The target was a bacterial RNA-binding S4 domain-containing protein, or possibly a single domain of one. Its site consisted of a long, partly hydrophobic strand and the loops around it.

Target sequence: MRLNRFLAAAGVGSRRKCDELIAAGRVTINGRVCTNFSAQPSERDHVKVDRKLVHLERAMTIALHKPAGFVSTE

The starting minibinder, 91 residues long: QDFTIYHPGSEEGLRMAREVAKIINEFRKENGLSLLKPRIISSKKIKRKYSKYRGIWIVVNMRISEDDMNELIKLLRKNGYIVRRLPYSQQ

Predicted starting complex, target first:
């Protein structure tokens, strides 16, 4: 998976936005800045944007409730 | 769709769905993630499934990493929600 697709699948932004981040040197792979658009990281690689580690997203489901009579924050 | 909230069709259910959508997008902004447009859907299936339980129940489908889900659950609990994970593709 090319780096821009990986970042988009990690929820960072559109592929175009992710390309801008790569070109700006804001993406690291395993501690090294990567501006190579042909890079193909995997889930085992440590991919960071602005020093924040990002991970591939997956479909998840949660159920939520508040007890009857509970008042939420305003 | 990647970000869908099912609620039981009540005014309070809709209000809760909107509040939860806002909390999730605030979480995404704080963590450098893109904001998502929620699809908020009234569901008779959800109404029937949770009719035996106290409180208003909603179900959220989204794409999220495991680490972010763990942090999001903590945030939702701080906001007074009881949160339970369900098997994937529940809806």

Every structure here was computed, and every judgment about binding came from those predictions, with no measurement behind it.

The binder's third and fourth strands made backbone hydrogen bonds along target Arg58 to His65, while hydrophobic side chains covered target Met60, Ile62 and Leu64. To one side, binder Arg28, Leu33 and Ser34 held target Gly11. From here on, residues belong to the binder unless marked as the target's. Each candidate was compared with the reference, the best design up to that point.

The first candidate, Leu33Asn + Pro87Tyr, ranked worse than the start. In its loop, Leu33 had rested against target Gly11; asparagine scarcely reached it, and neighboring Ser34 lost its hydrogen bonds there. Tyr87 found no lasting partner. A loosened loop was plausible, though neither substitution was tested alone.

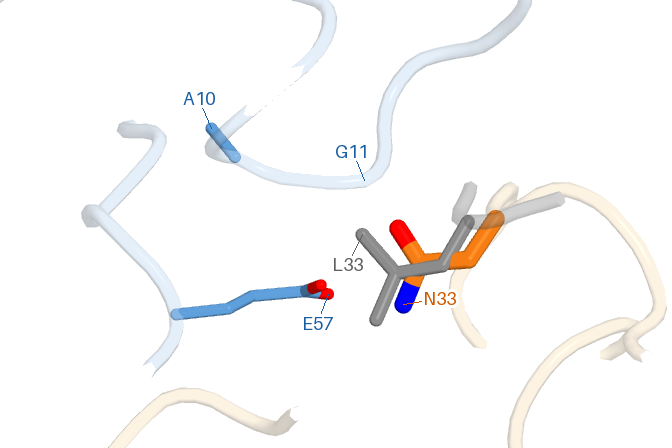
Leu33Asn near target Ala10, Gly11 and Glu57, with the old side chain gray, the new one orange and target residues blue. Each close-up shows one of several predicted models, with close polar atoms joined by dashes; the description keeps to bonds found in a majority of the models.

Val83Ser + Leu86Ile was expected to enhance affinity and became the reference. Serine gave up valine's packing against target Ile62 and Leu64. Ile86, just past the fourth strand, kept leucine's contacts with target Thr61 and Ala63 and added target Ile62, while Gln91 gained a hydrogen bond to target Thr61. A better-seated tail may have outweighed the lost packing.

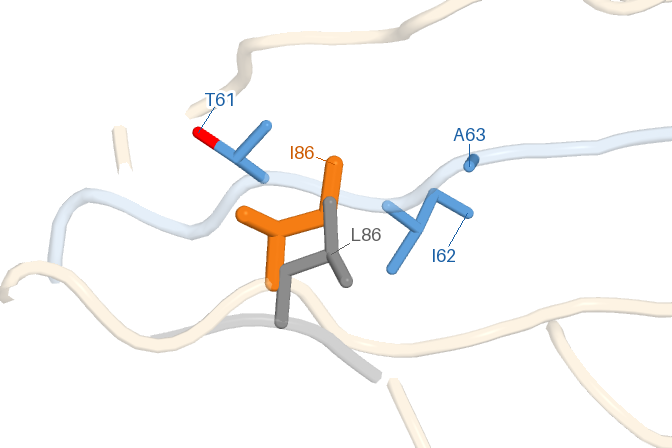
Leu86Ile beside target Thr61, Ile62 and Ala63.

Arg28Lys + Arg63Met + Leu76Met + Arg84Glu ranked far worse. From the first helix, Arg28 had hydrogen-bonded to the backbone of target Gly11 and formed a salt bridge with target Glu57. Lysine did neither, suggesting that charge could not replace arginine's reach and forked tip. Met63 also dropped a hydrogen bond, while positions 76 and 84 kept their contacts.

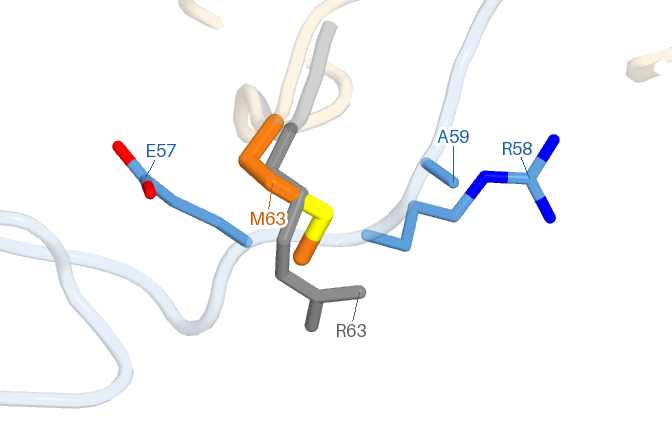
Arg63Met beside target Glu57, Arg58 and Ala59.

Val60Trp + Asn61Asp + Leu76Met + Arg84Gln was expected to reduce affinity sharply. All four positions retained their interactions, and Trp60, in the third strand, added packing against target Ile62 and Leu64. The cost may have lain in the tail, where Ile86 left target Ile62 and Gln91 left target Thr61.

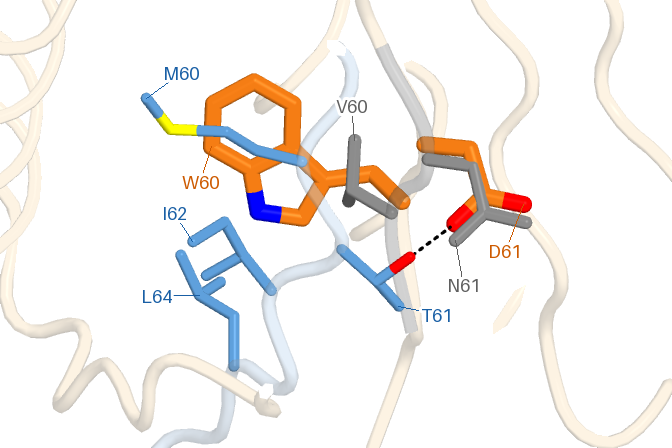
Val60Trp + Asn61Asp with target Met60, Thr61, Ile62 and Leu64.

With Arg28Lys + Gly32Leu, the design ranked worse. Lysine again lost the links to target Gly11 and Glu57, and Leu32, in the following loop, merely grazed target Val49.

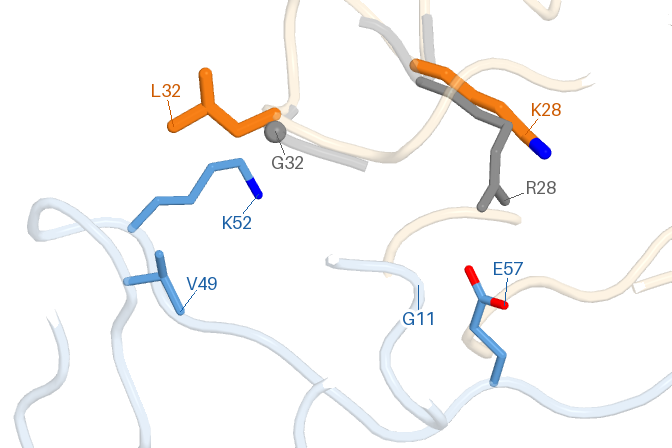
Arg28Lys + Gly32Leu with target Gly11, Val49, Lys52 and Glu57.

Ile56Val + Arg63Leu left the ranking essentially unchanged and was not kept. Loop position 56 remained at the fringe of the interface. In the third strand, Leu63 traded arginine's hydrogen bond to the backbone of target Glu57 for added contact with target Ala59, so that bond appeared dispensable. The tail lost the same contacts as in the Trp60 candidate, making them an incomplete explanation for that earlier drop.

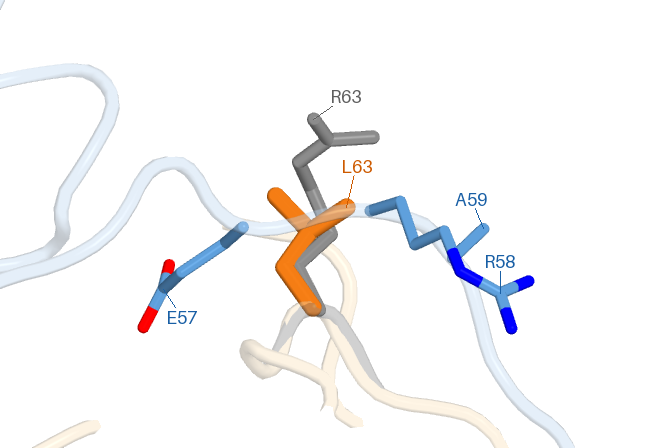
Arg63Leu beside target Glu57, Arg58 and Ala59.

Next, Arg28Leu + Asn31Lys + Asp67Phe + Gln91Arg ranked far worse. Neither Leu28 nor Lys31 held the target, and the adjoining loop loosened from target Gly11. Phe67, in the third helix, still lay against target His55 but lacked aspartate's hydrogen bond, and Arg91 lost the one to target Thr61.

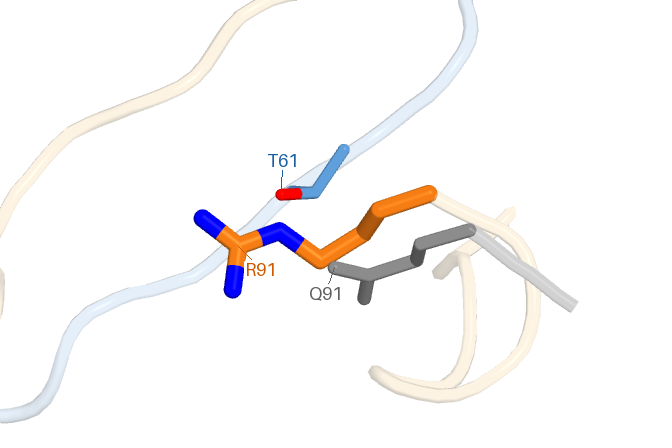
Gln91Arg near target Thr61.

Leu33Phe + Met62Val + Glu66Ile + Tyr81Leu was expected to reduce affinity greatly. Positions 33, 62 and 81 kept their contacts, but replacing Glu66 in the third helix removed a salt bridge to target Arg58 and packing against target Met60. Arg28 and Ser34 also lost hydrogen bonds to target Gly11, perhaps displaced by the bulkier Phe33.

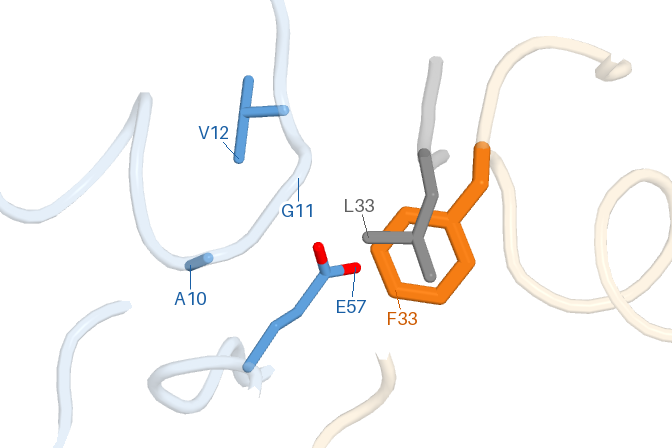
Leu33Phe among target Ala10, Gly11, Val12 and Glu57.

Leu33His + Ile64Thr also ranked far worse. Thr64 preserved isoleucine's backbone bond to target Arg58 and contact with target Met60, though with less hydrophobic surface. His33 came away from target Gly11, and hydrogen bonds from Arg28 and Ser34 went too, suggesting that these neighbors worked together.

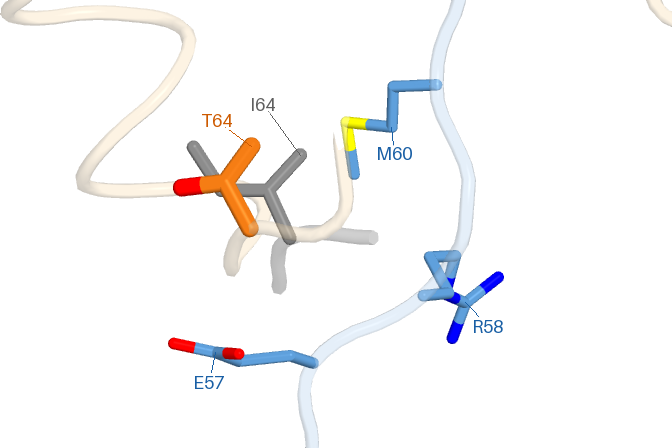
Ile64Thr beside target Glu57, Arg58 and Met60.

For Arg28Ala + Gly32Glu + Ile64Phe + Gln91Met, predicted affinity fell steeply. The substitutions replaced side chains that had engaged target Gly11, Glu57, Met60 and Thr61. The binder could not be placed reliably, so the new contacts were unknown.

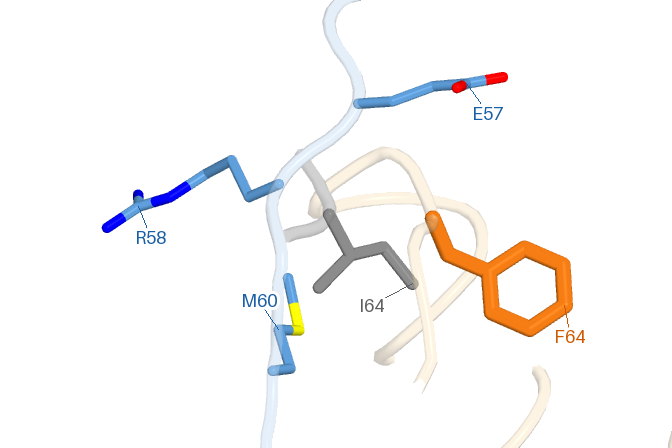
Ile64Phe with target Glu57, Arg58 and Met60.

Ile58Leu + Val59Ala + Arg63Trp + Gln91Asn ranked worse. Along the third strand, Leu58 kept its hold on target Leu64, and Trp63 made contacts like those of the tolerated leucine. The likelier costs were the smaller Ala59, which largely lost target Ala63, and the shorter Asn91, which no longer held target Thr61.

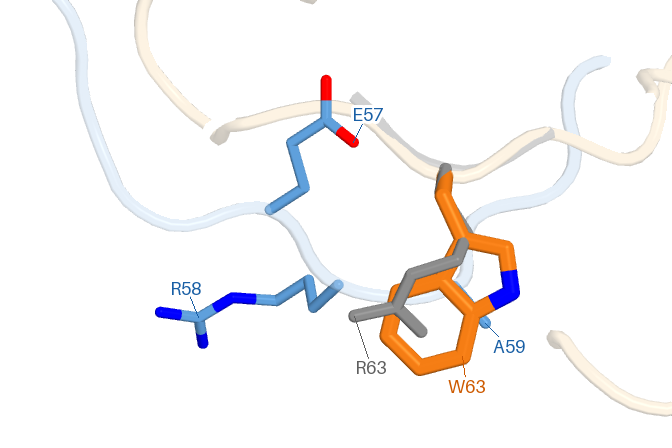
Arg63Trp beside target Glu57, Arg58 and Ala59.

Arg28Gln + Tyr50Met + Ile58Arg + Leu76Gly ranked far worse, and no trustworthy arrangement of the complex emerged. Tyr50 had covered target Ala63, and Ile58 and Leu76 had covered target Leu64. A charge in that hydrophobic patch, a flexible glycine in a helix and the loss of Arg28 could each have contributed.

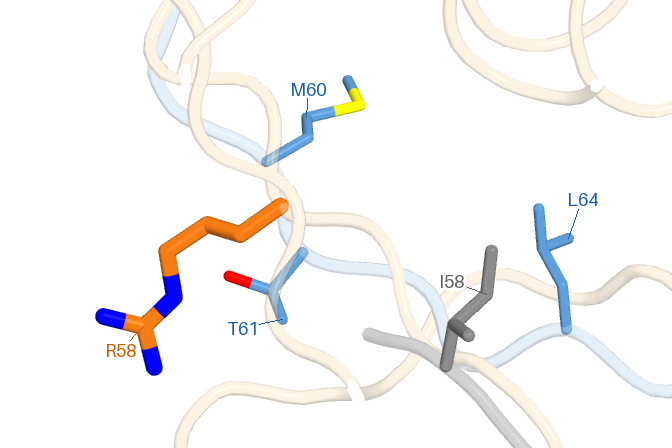
Ile58Arg laid onto the reference's pose, with target Met60, Thr61 and Leu64.

Ser34Ala + Ile56Val + Arg63Leu + Asp68Asn was expected to enhance affinity, and all four substitutions entered the reference. Ala34 gave up serine's side-chain hydrogen bond, but its backbone now bonded to both target Gly11 and Val12. Val56 and Leu63 made the same contacts as when they had proved neutral, which pointed to the other two substitutions. Position 68 had no stable target contact before or after, so Ala34 offered the more direct explanation, although it was never isolated.

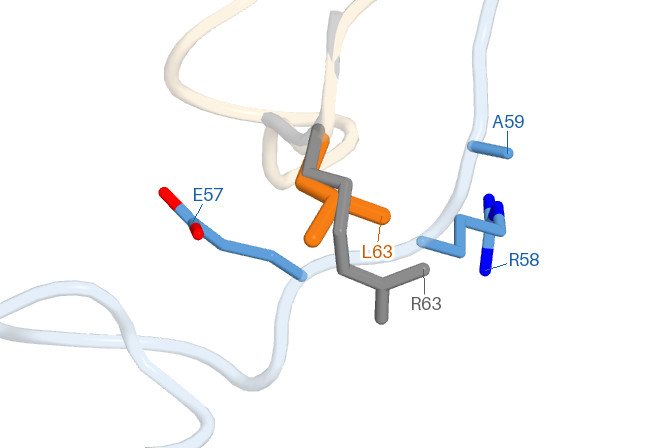
Arg63Leu with target Glu57, Arg58 and Ala59.

Against this reference, Leu33Ile + Tyr50Pro + Arg84Glu + Arg85Phe ranked far worse. Ile33 and Glu84 maintained the existing contacts, and Phe85 gained packing against target Met60 and Ile62. But Pro50 lost target Ala63 and may have distorted the second helix, while Arg28 lost its hydrogen bond to target Gly11.

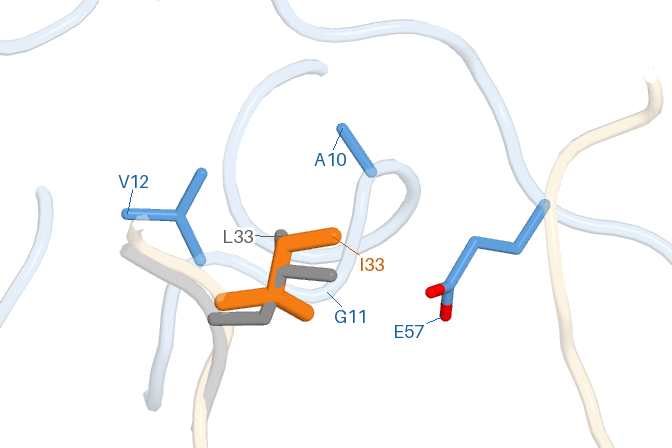
Leu33Ile among target Ala10, Gly11, Val12 and Glu57.

Glu19Gln + Ser65Glu was expected to reduce affinity. Neutralizing Glu19 in the first helix removed its salt bridge to target Lys66. Loop residue Glu65 stayed against target His55 and also reached target Glu57, but nearby Asp67 lost its hold on that histidine. Either loss could have mattered.

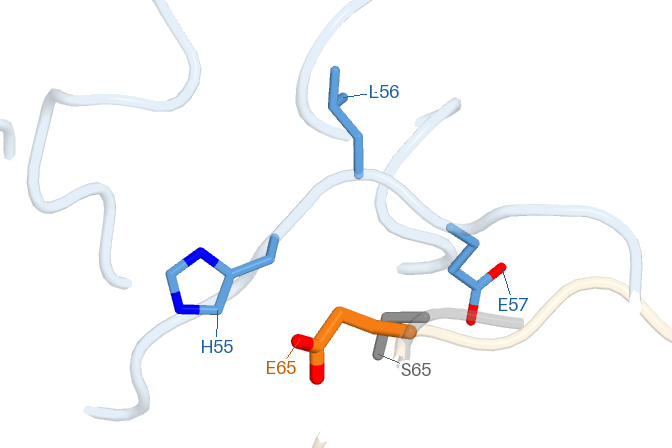
Ser65Glu near target His55, Leu56 and Glu57.

Ser65Glu + Glu66Gln + Asp67Tyr + Gly80Lys ranked far worse. Contacts at positions 65 and 80 hardly changed, but Gln66 lost the salt bridge to target Arg58 and Tyr67 parted from target His55. The acidic pair seemed to suit this edge of the site, although Glu19 and Arg28 lost interactions too.

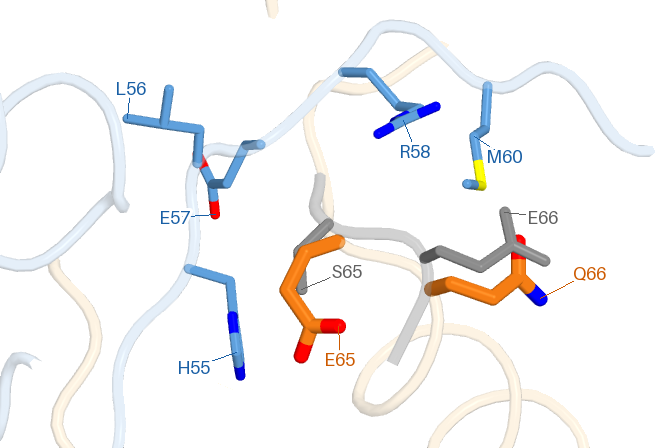
Ser65Glu + Glu66Gln with target His55, Leu56, Glu57, Arg58 and Met60.

Leu33Phe + Leu76Met was expected to reduce affinity substantially. Phe33 still met target Gly11 and added target Val54, while Met76 stayed against target Leu64. Ile86 and Gln91 lost some contacts, but the local picture did not explain so large a drop.

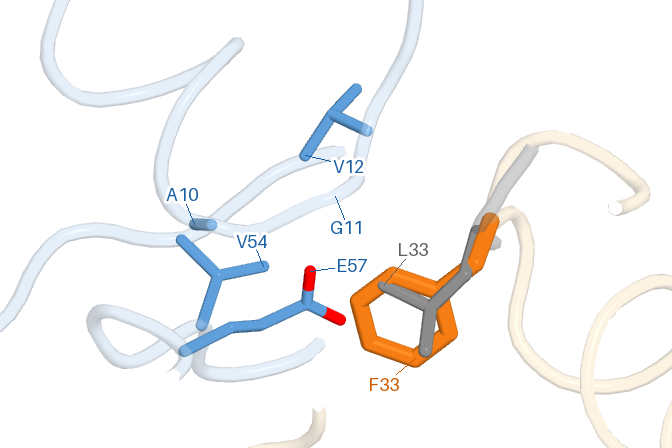
Leu33Phe among target Ala10, Gly11, Val12, Val54 and Glu57.

The best design therefore carried Ser34Ala + Ile56Val + Arg63Leu + Asp68Asn + Val83Ser + Leu86Ile. It ranked far better than the start, and its interface was predicted with confidence.

Its sequence: QDFTIYHPGSEEGLRMAREVAKIINEFRKENGLALLKPRIISSKKIKRKYSKYRGVWIVVNMLISEDNMNELIKLLRKNGYISRRIPYSQQ

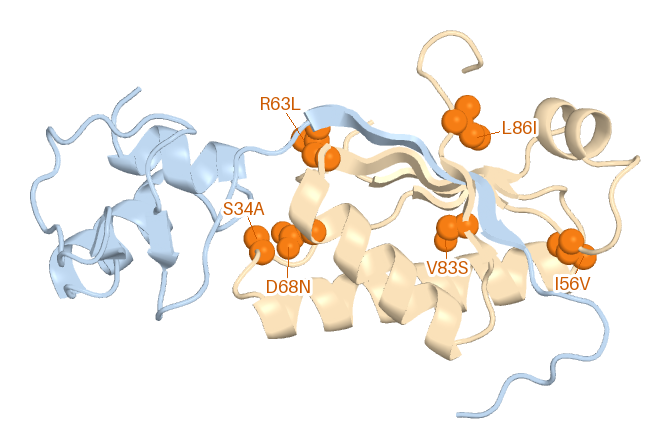
The whole final complex, with the target pale blue, the binder pale orange and side chains that differ from the start as orange spheres.

So what did this target want? The predictions favored backbone pairing along its strand, through binder positions 58, 60, 62 and 64 on one side and 82, 84 and 86 on the other. Around that they favored hydrophobic cover: Val20, Ile58 and Leu76 on target Leu64, Ile64 and Met69 on target Met60, and Tyr50, Val59 and Ile86 on target Ala63. At target Gly11, the preferred set was arginine at 28, leucine at 33 and a small residue at 34 with its backbone available. Acidic side chains were favored at 19, 66 and 67, facing target Lys66, Arg58 and His55 respectively.

The predictions argued against removing those acids, replacing Arg28 or Leu33 even with similar residues, and putting proline or glycine into the contacting helices, though all these changes came alongside others. Larger side chains often added contacts without improving the ranking, and the favored designs kept both the paired strands and the polar anchors around them.